The target is an HTH marR-type domain-containing protein from Actinomycetota.

Target sequence: MVETESQVTELAGELQRVLSKVFSVLRRGDTNKGTAGDLTLAQLSILLTLLDQGPIRMTELAARERVRTPTTTVAIRRLEKLGLVKRSRDPSDLRAVLVDVTPRGLVQHRESLAARRADLAARLAKLSAEDLETLSKALAPLERLAGGEQEDQKGAPEPPGCG

Starting minibinder sequence: SHFEFLSQKEDVVEDAEELIREGDLSPEEKEEIKAAAIAVIKEIEEYLAENGGDEGFSDEDDQKVKEQLLSNLRKLKRILRRLQ

Computed backbone of the complex, before any changes:
């Protein structure tokens, strides 16, 4: 129906705008970086990739993160100084650098996700009961919109995808 | 989106700044930071050139993102001067 098509187009624009603002706030809600062990979203993504597929080559990691190798090298140097990842030589090609997560890196990844979830919970606690109920009912359609597989991640919405 | 591009580049700037703040950089670490800074400067400048018309950063939120990109560009150029 014409009314439904107009509503979908309007909702798409509004949803895109609102989700972008929420993502920006959640990313920037970590502006006080004085807390030891806080990880950026890029660092969390790197640790997740290494947990899933490590050890892997530095060039493969850069490709997976969709960034250039020099930016990955700096991120890995930072994580290495924190004790969260380690570098080694590829035994099959000593010119290649392999990267893997350390046991400390696994723990820090989990703690950083928990801290981000706690920050979100504190923001949600400022909403009315009506708003919380509305958001709760929105979770299922948002997951269908994302078309994603849900693997028992509870209470934490995923960031909106772009492109 | 402009926000996703900005977020990705801000993370690199923060990693570089944290390494510099810790001090006692080895020559290898300095070269790593310089290479990353050069790469990100090029990416930001290309991104701004491709999106620099009025249509590219048209609304108020886009203008805030543009301002943050320019701020990060200045930070990266300052990093390169410090590491020479």
């Amino acid at each position: 129906m014409v009314e439904t098509e107009s509503q979908v187009t309007e909702l798409a624009g509004e949803l895109q705008r609102v989700l972008s603002k929420v993502f920006s706030v959640l990313r920037r809600g970590d502006t006080n970086k004085g807390t030891a062990g806080d990880l950026t979203l890029a660092q969390l993504s790197i640790l997740l990739t290494l947990l899933d597929q490590g050890p892997i080559r530095m060039t493969e990691l850069a490709a997976r993160e969709r960034v250039r190798t020099p930016t990955t090298t700096v991120a890995i140097r930072r994580l290495e100084k924190l004790g969260l990842v380690k570098r080694s030589r590829d035994p099959s090609d000593l010119r290649a650098v392999l990267v893997d997560v350390t046991p400390r890196g696994l723990v820090q990844h989990r703690e950083s996700l928990a801290a981000r979830r706690a920050d979100l919970a504190a923001r949600l606690a400022k909403l009315s009961a009506e708003d919380l109920e509305t958001l709760s009912k929105a979770l299922a359609p948002l997951e269908r919109l994302a078309g994603g597989e849900q693997e028992d991640q509870k209470g934490a919405p995923e960031p909106p995808g772009c492109g | 989106s402009h926000f996703e591009f900005l977020s990705q580049k801000e993370d690199v700037v923060e990693d570089a700044e944290e390494l510099i703040r810790e001090g006692d950089l080895s020559p290898e670490e300095k070269e790593e930071i310089k290479a990353a800074a050069i790469a990100v400067i090029k990416e930001i400048e290309e991104y701004l050139a491709e999106n620099g018309g009025d249509e590219g950063f048209s609304d108020e939120d886009d203008q805030k993102v543009k301002e943050q990109l320019l701020s990060n560009l200045r930070k990266l150029k300052r990093i390169l001067r410090r590491l020479q």

All structures and binding outcomes here are predicted by computation, not measured.

## Variant 1

Would you class the binder mutations Asp15 to Asn, Ala35 to His and Glu43 to Val as affinity-enhancing, affinity-reducing or neutral?

They are predicted to be strongly affinity-reducing. In the starting design, Asp15 hydrogen-bonds to target Gln43, Ala35 grazes target Pro70, and Glu43 forms a salt bridge with target Arg68. The variant cannot be placed reliably on the target, so the cause is unclear. The start remains the running best.

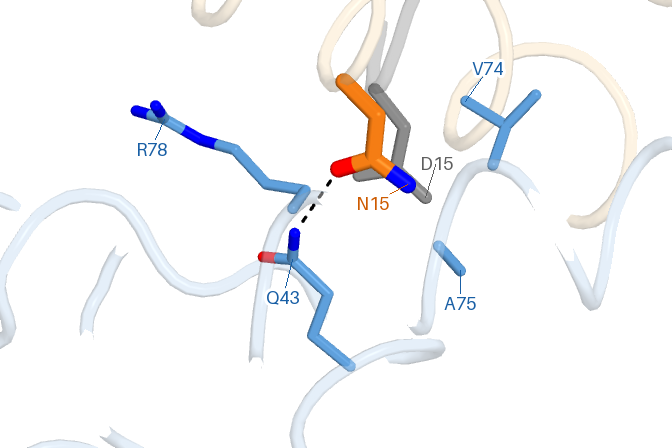
Binder Asp15 (gray) to Asn (orange), with target Gln43, Val74, Ala75 and Arg78 in blue. The close-ups each come from a single predicted structure, whose polar contacts are dashed; the text follows the consensus of the predictions, so the two can differ.

## Variant 2

After Glu18 to Leu and Glu29 to Gln, does the binder attach better?

No, it is predicted to attach far less well. Both new side chains still touch the target but, being uncharged, lose the salt bridges to its Arg78 and Lys81. Binder Glu10 and Asp11 also lose their bridges to target Arg27.

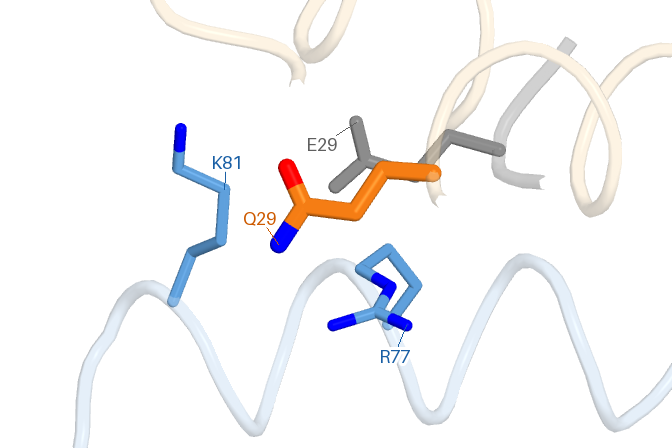
Binder Glu29 to Gln, beside target Arg77 and Lys81.

## Variant 3

Which tag fits a binder with Ser7 to Asp and Ala39 to Phe: better, worse or tie?

Worse, by prediction. Asp7 trades serine's hydrogen bonds to target Arg27 for a salt bridge. Phe39 settles against target Arg68, which loses its bridge to binder Glu43. These exchanges do not clearly explain the decline.

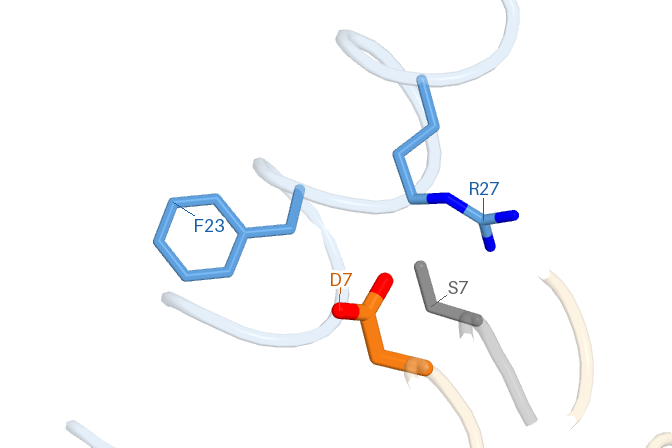
Binder Ser7 to Asp, beside target Phe23 and Arg27.

## Variant 4

If you tried Phe3 to Ser and Glu32 to Gly in the binder, what would you anticipate?

A steep decline is predicted, with no dependable binding arrangement. In the running best, Phe3 lies against target Ser20 and Ser24, while Glu32 pairs with target Arg77 and Arg87. Shrinking both side chains probably removes these contacts, and glycine may also loosen the binder's second helix.

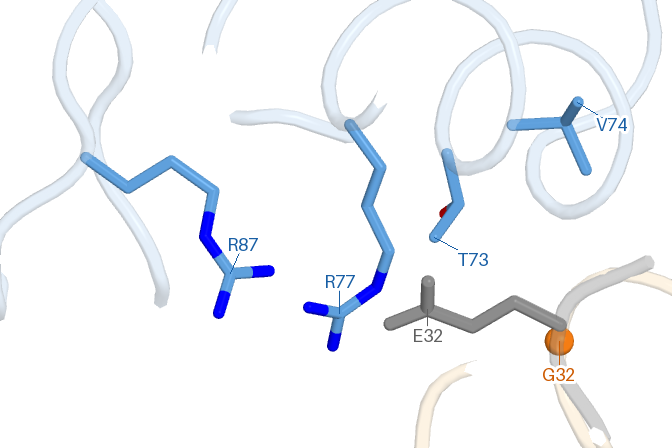
Binder Glu32 to Gly, with target Thr73, Val74, Arg77 and Arg87.

## Variant 5

Do Val12 to Phe and Ala16 to Arg enhance the binder's affinity, reduce it or leave it alone?

They greatly reduce predicted affinity, and the binder's placement becomes uncertain. On its first helix, Val12 originally rests on target Thr71, and Ala16 just reaches target Val74. There may be too little room for this bulkier pair.

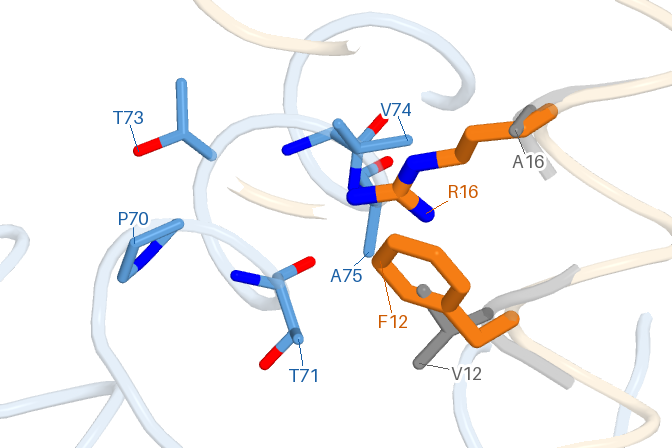
Binder Val12 to Phe and Ala16 to Arg, overlaid on the earlier pose near target Thr71 and Val74.

## Variant 6

Could you say whether Asp15 to Asn, Glu29 to Ile and Ala36 to Ile help the binder attach?

They do not: modelled attachment is much poorer, and no trustworthy complex emerges. The mutations remove acids that meet target Gln43 and Lys81, and enlarge an alanine nestled against target Pro70 and Val74. Lost charge or crowding could be responsible.

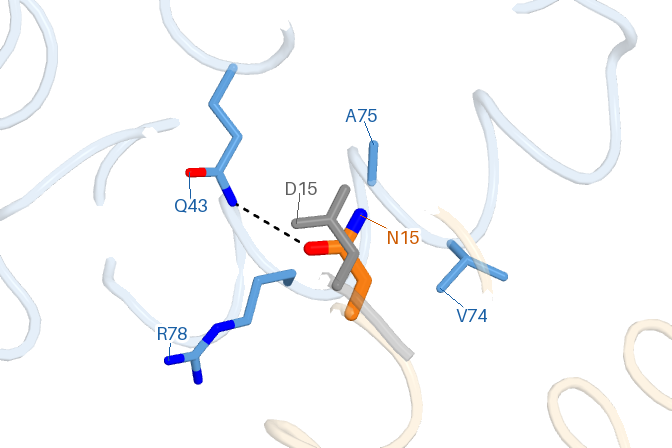
Binder Asp15 to Asn, near target Gln43, Ala75 and Arg78.

## Variant 7

Is a binder with Glu10 to Trp and Ala36 to Thr better, worse or tied?

It is computed to be far worse, without a reliable docking position. Tryptophan cannot reproduce Glu10's salt bridge to target Arg27. Threonine, like isoleucine, branches near the backbone and may fit poorly against target Pro70 and Val74, though its effect is not isolated.

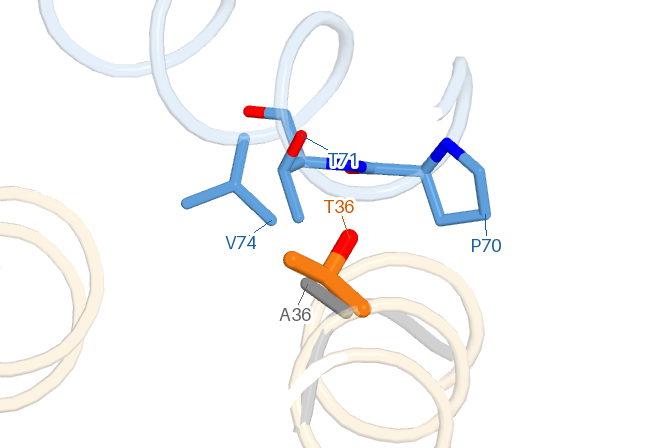
Binder Ala36 to Thr, overlaid on the earlier pose by target Pro70, Thr71 and Val74.

## Variant 8

What would you expect from Glu18 to Leu and Glu32 to Tyr in the binder?

Predicted binding falls sharply, leaving the bound geometry in doubt. The original glutamates pair with target Arg78, Arg77 and Arg87. Uncharged replacements plausibly suit this positive patch less well, and tyrosine adds bulk too.

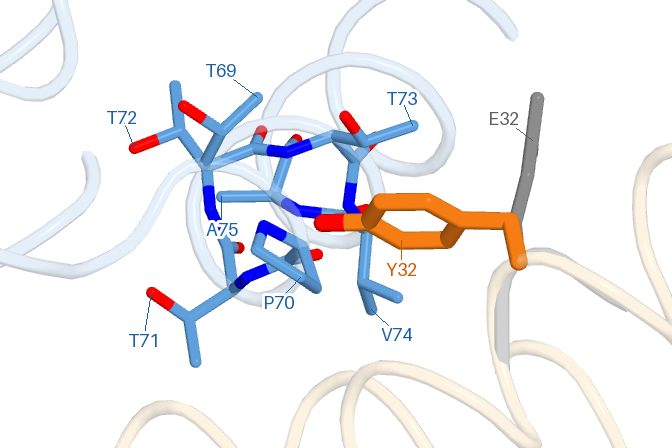
Binder Glu32 to Tyr, overlaid on the earlier pose along target Thr69 through Ala75.

## Variant 9

How would you classify binder Glu4 to Phe with Ala39 to Gln: affinity-enhancing, affinity-reducing or neutral?

Affinity-enhancing, in the prediction. Glu4 has no lasting contact, whereas Phe4 meets target Phe23, a pairing that can bury nonpolar surface. Gln39 extends onto target Arg68 and Pro70. Either gain may help, despite binder Glu43 losing its salt bridge to target Arg68. Both mutations enter the running best.

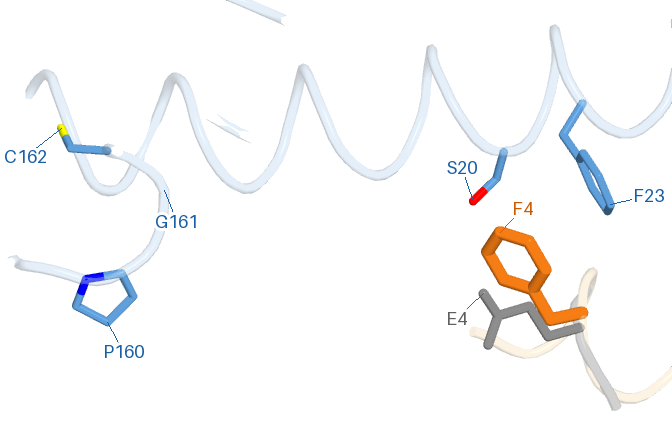
Binder Glu4 to Phe, near target Ser20, Phe23 and Pro160.

## Variant 10

Does the binder hold on better after Ala16 to Met and Glu28 to Leu?

No, it is expected to hold about as before, so neither is kept. Met16, like alanine, only brushes target Val74. Leu28 gives up a salt bridge to target Arg77, suggesting that this particular bridge is dispensable.

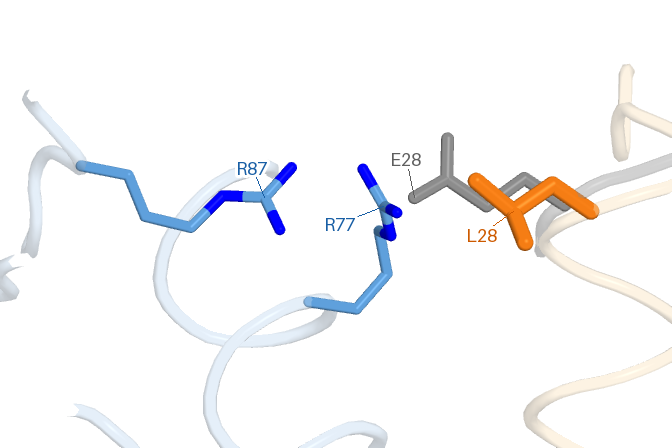
Binder Glu28 to Leu, beside target Arg77 and Arg87.

## Variant 11

Better, worse or tie: where does a binder with Glu22 to Arg and Glu43 to Lys land?

It is predicted to be much worse, and its position on the target is unresolved. In the running best, Glu22 pairs with target Arg78 and Glu43 lies near target Arg68. Reversing both charges probably turns attraction into repulsion.

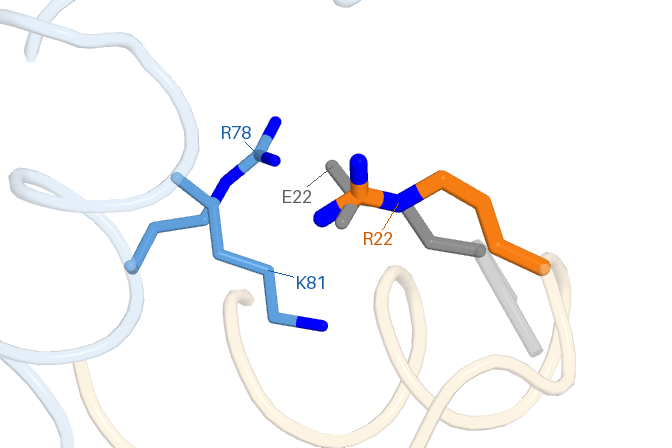
Binder Glu22 to Arg, overlaid on the earlier pose by target Arg78 and Lys81.

## Variant 12

If you made Leu19 to Phe and Glu22 to Gln in the binder, what would follow?

A large decline in computed binding. Leu19 sits against target Arg77, Arg78 and Lys81, whereas Phe19 meets target Thr40, Val74, Ala75 and Arg78. Gln22 replaces the salt bridge to target Arg78 with a hydrogen bond. The binder shifts, parting its Phe4 from target Phe23 and its Val12 from target Thr71, and the new contacts apparently fail to compensate.

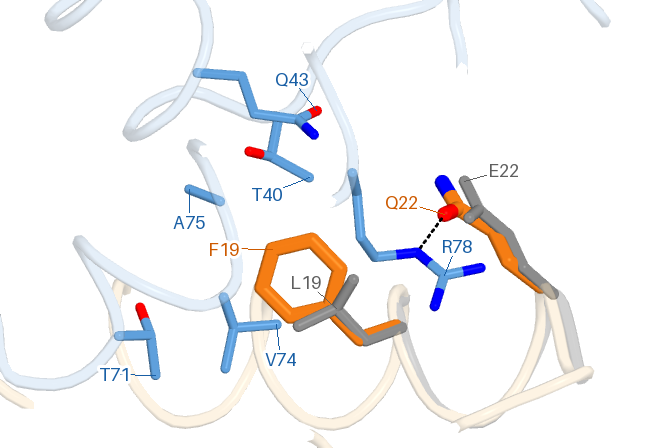
Binder Leu19 to Phe and Glu22 to Gln near target Thr40, Val74 and Arg78, with the old binder overlaid on the new pose.

## Variant 13

Would Glu28 to Arg and Glu43 to Ala raise, lower or preserve the binder's affinity?

They lower predicted affinity greatly. Arg28 loses the salt bridge to target Arg77, and Ala43 loses a faint contact with target Arg68. Since leucine at binder position 28 appears tolerated, repulsion or the overall loss of negative charge seems a likelier cause than the missing bridge alone.

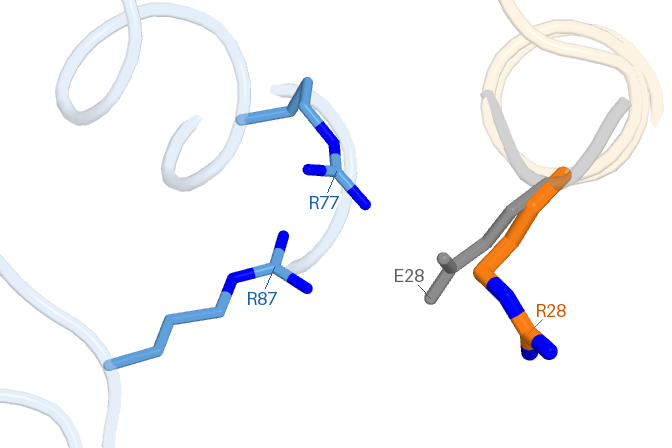
Binder Glu28 to Arg, beside target Arg77 and Arg87.

## Variant 14

With Ser7 to Asp and Ile33 to Ala, does the binder attach more firmly?

No, predicted attachment is far weaker. Asp7 gains a salt bridge to target Arg27, and Ala33, like isoleucine, only skims target Val74. Binder Leu19 slips off target Arg78, but the contacts hardly explain so large a drop. Both variants containing Asp7 decline, though neither tests it alone.

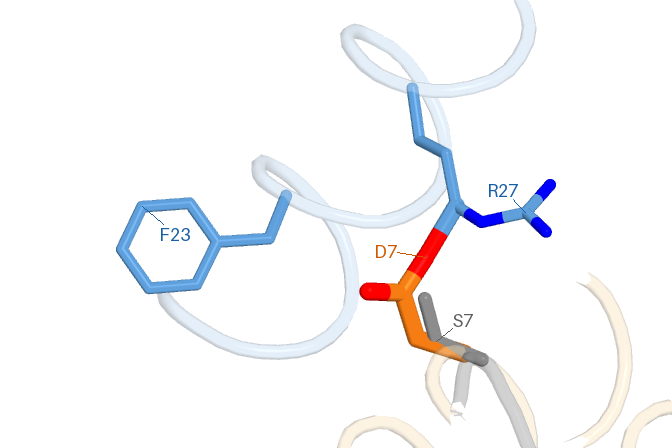
Binder Ser7 to Asp, with target Phe23 and Arg27.

## Variant 15

Would you tag a binder with Asp11 to Asn, Asp15 to Glu and Glu32 to Asp as better, worse or tied?

Far worse, as modelled. Asn11 loses the salt bridge to target Arg27 and most contact with target Thr40 and Ala42. The longer Glu15 misses the hydrogen bond to target Gln43, while the shorter Asp32 bridges to target Arg77 but no longer Arg87. Reach may therefore matter alongside charge.

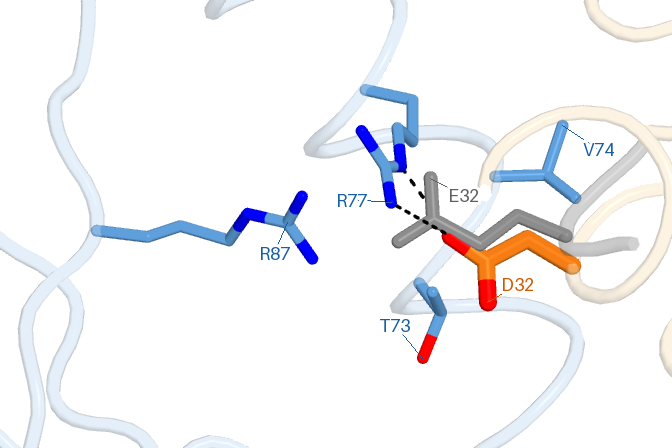
Binder Glu32 to Asp, with target Thr73, Arg77 and Arg87.

## Variant 16

What outcome would you anticipate from Ala16 to Met, Ile38 to Glu and Asp61 to Phe in the binder?

An improvement in predicted binding, and all three join the running best. On the third helix, Phe61 exchanges a salt bridge to target Lys21 for packing against that lysine and target Ser20. Met16 still only grazes target Val74, and binder position 38 still makes no stable contact. Elsewhere, binder Gln8 now meets target Val67. The added packing may help, but no single mutation can take the credit.

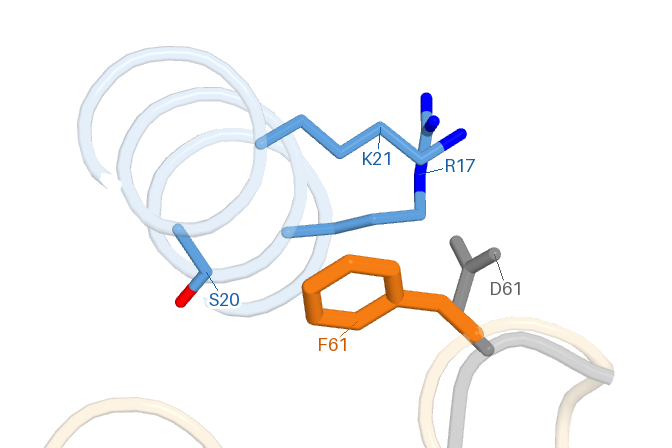
Binder Asp61 to Phe, beside target Arg17, Ser20 and Lys21.

## What the target wants

The best design overall carries Glu4 to Phe, Ala16 to Met, Ile38 to Glu, Ala39 to Gln and Asp61 to Phe. It is predicted to bind far better than the start, with a confidently modelled interface.

Final sequence: SHFFFLSQKEDVVEDMEELIREGDLSPEEKEEIKAAAEQVIKEIEEYLAENGGDEGFSDEFDQKVKEQLLSNLRKLKRILRRLQ

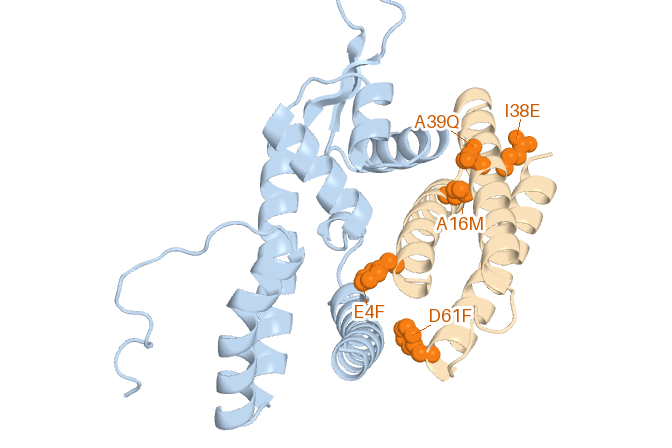
The final complex, with the target pale blue, the binder pale orange and side chains changed from the start as orange spheres.

The predictions favor an acidic binder face opposite the target's basic residues. Binder Glu10 and Asp11 pair with target Arg27, binder Glu18 and Glu22 with target Arg78, and binder Glu29 and Glu32 with the target's Arg77 and Lys81 patch. Binder Ser7 and Asp15 supply hydrogen bonds to target Arg27 and Gln43, respectively.

Around these, the predictions favor aromatic rings at binder positions 3, 4 and 61, covering the target's Ser20 to Ser24 stretch, and glutamine at binder position 39 against target Arg68. Binder Val12, Leu19 and Ala36 appear best left nonpolar and no larger.

Because the mutations come in groups, these preferences remain inferences. They argue against neutralizing or resizing the central acids, adding bulk where the fit is already close, and placing positive charge opposite the target's arginines.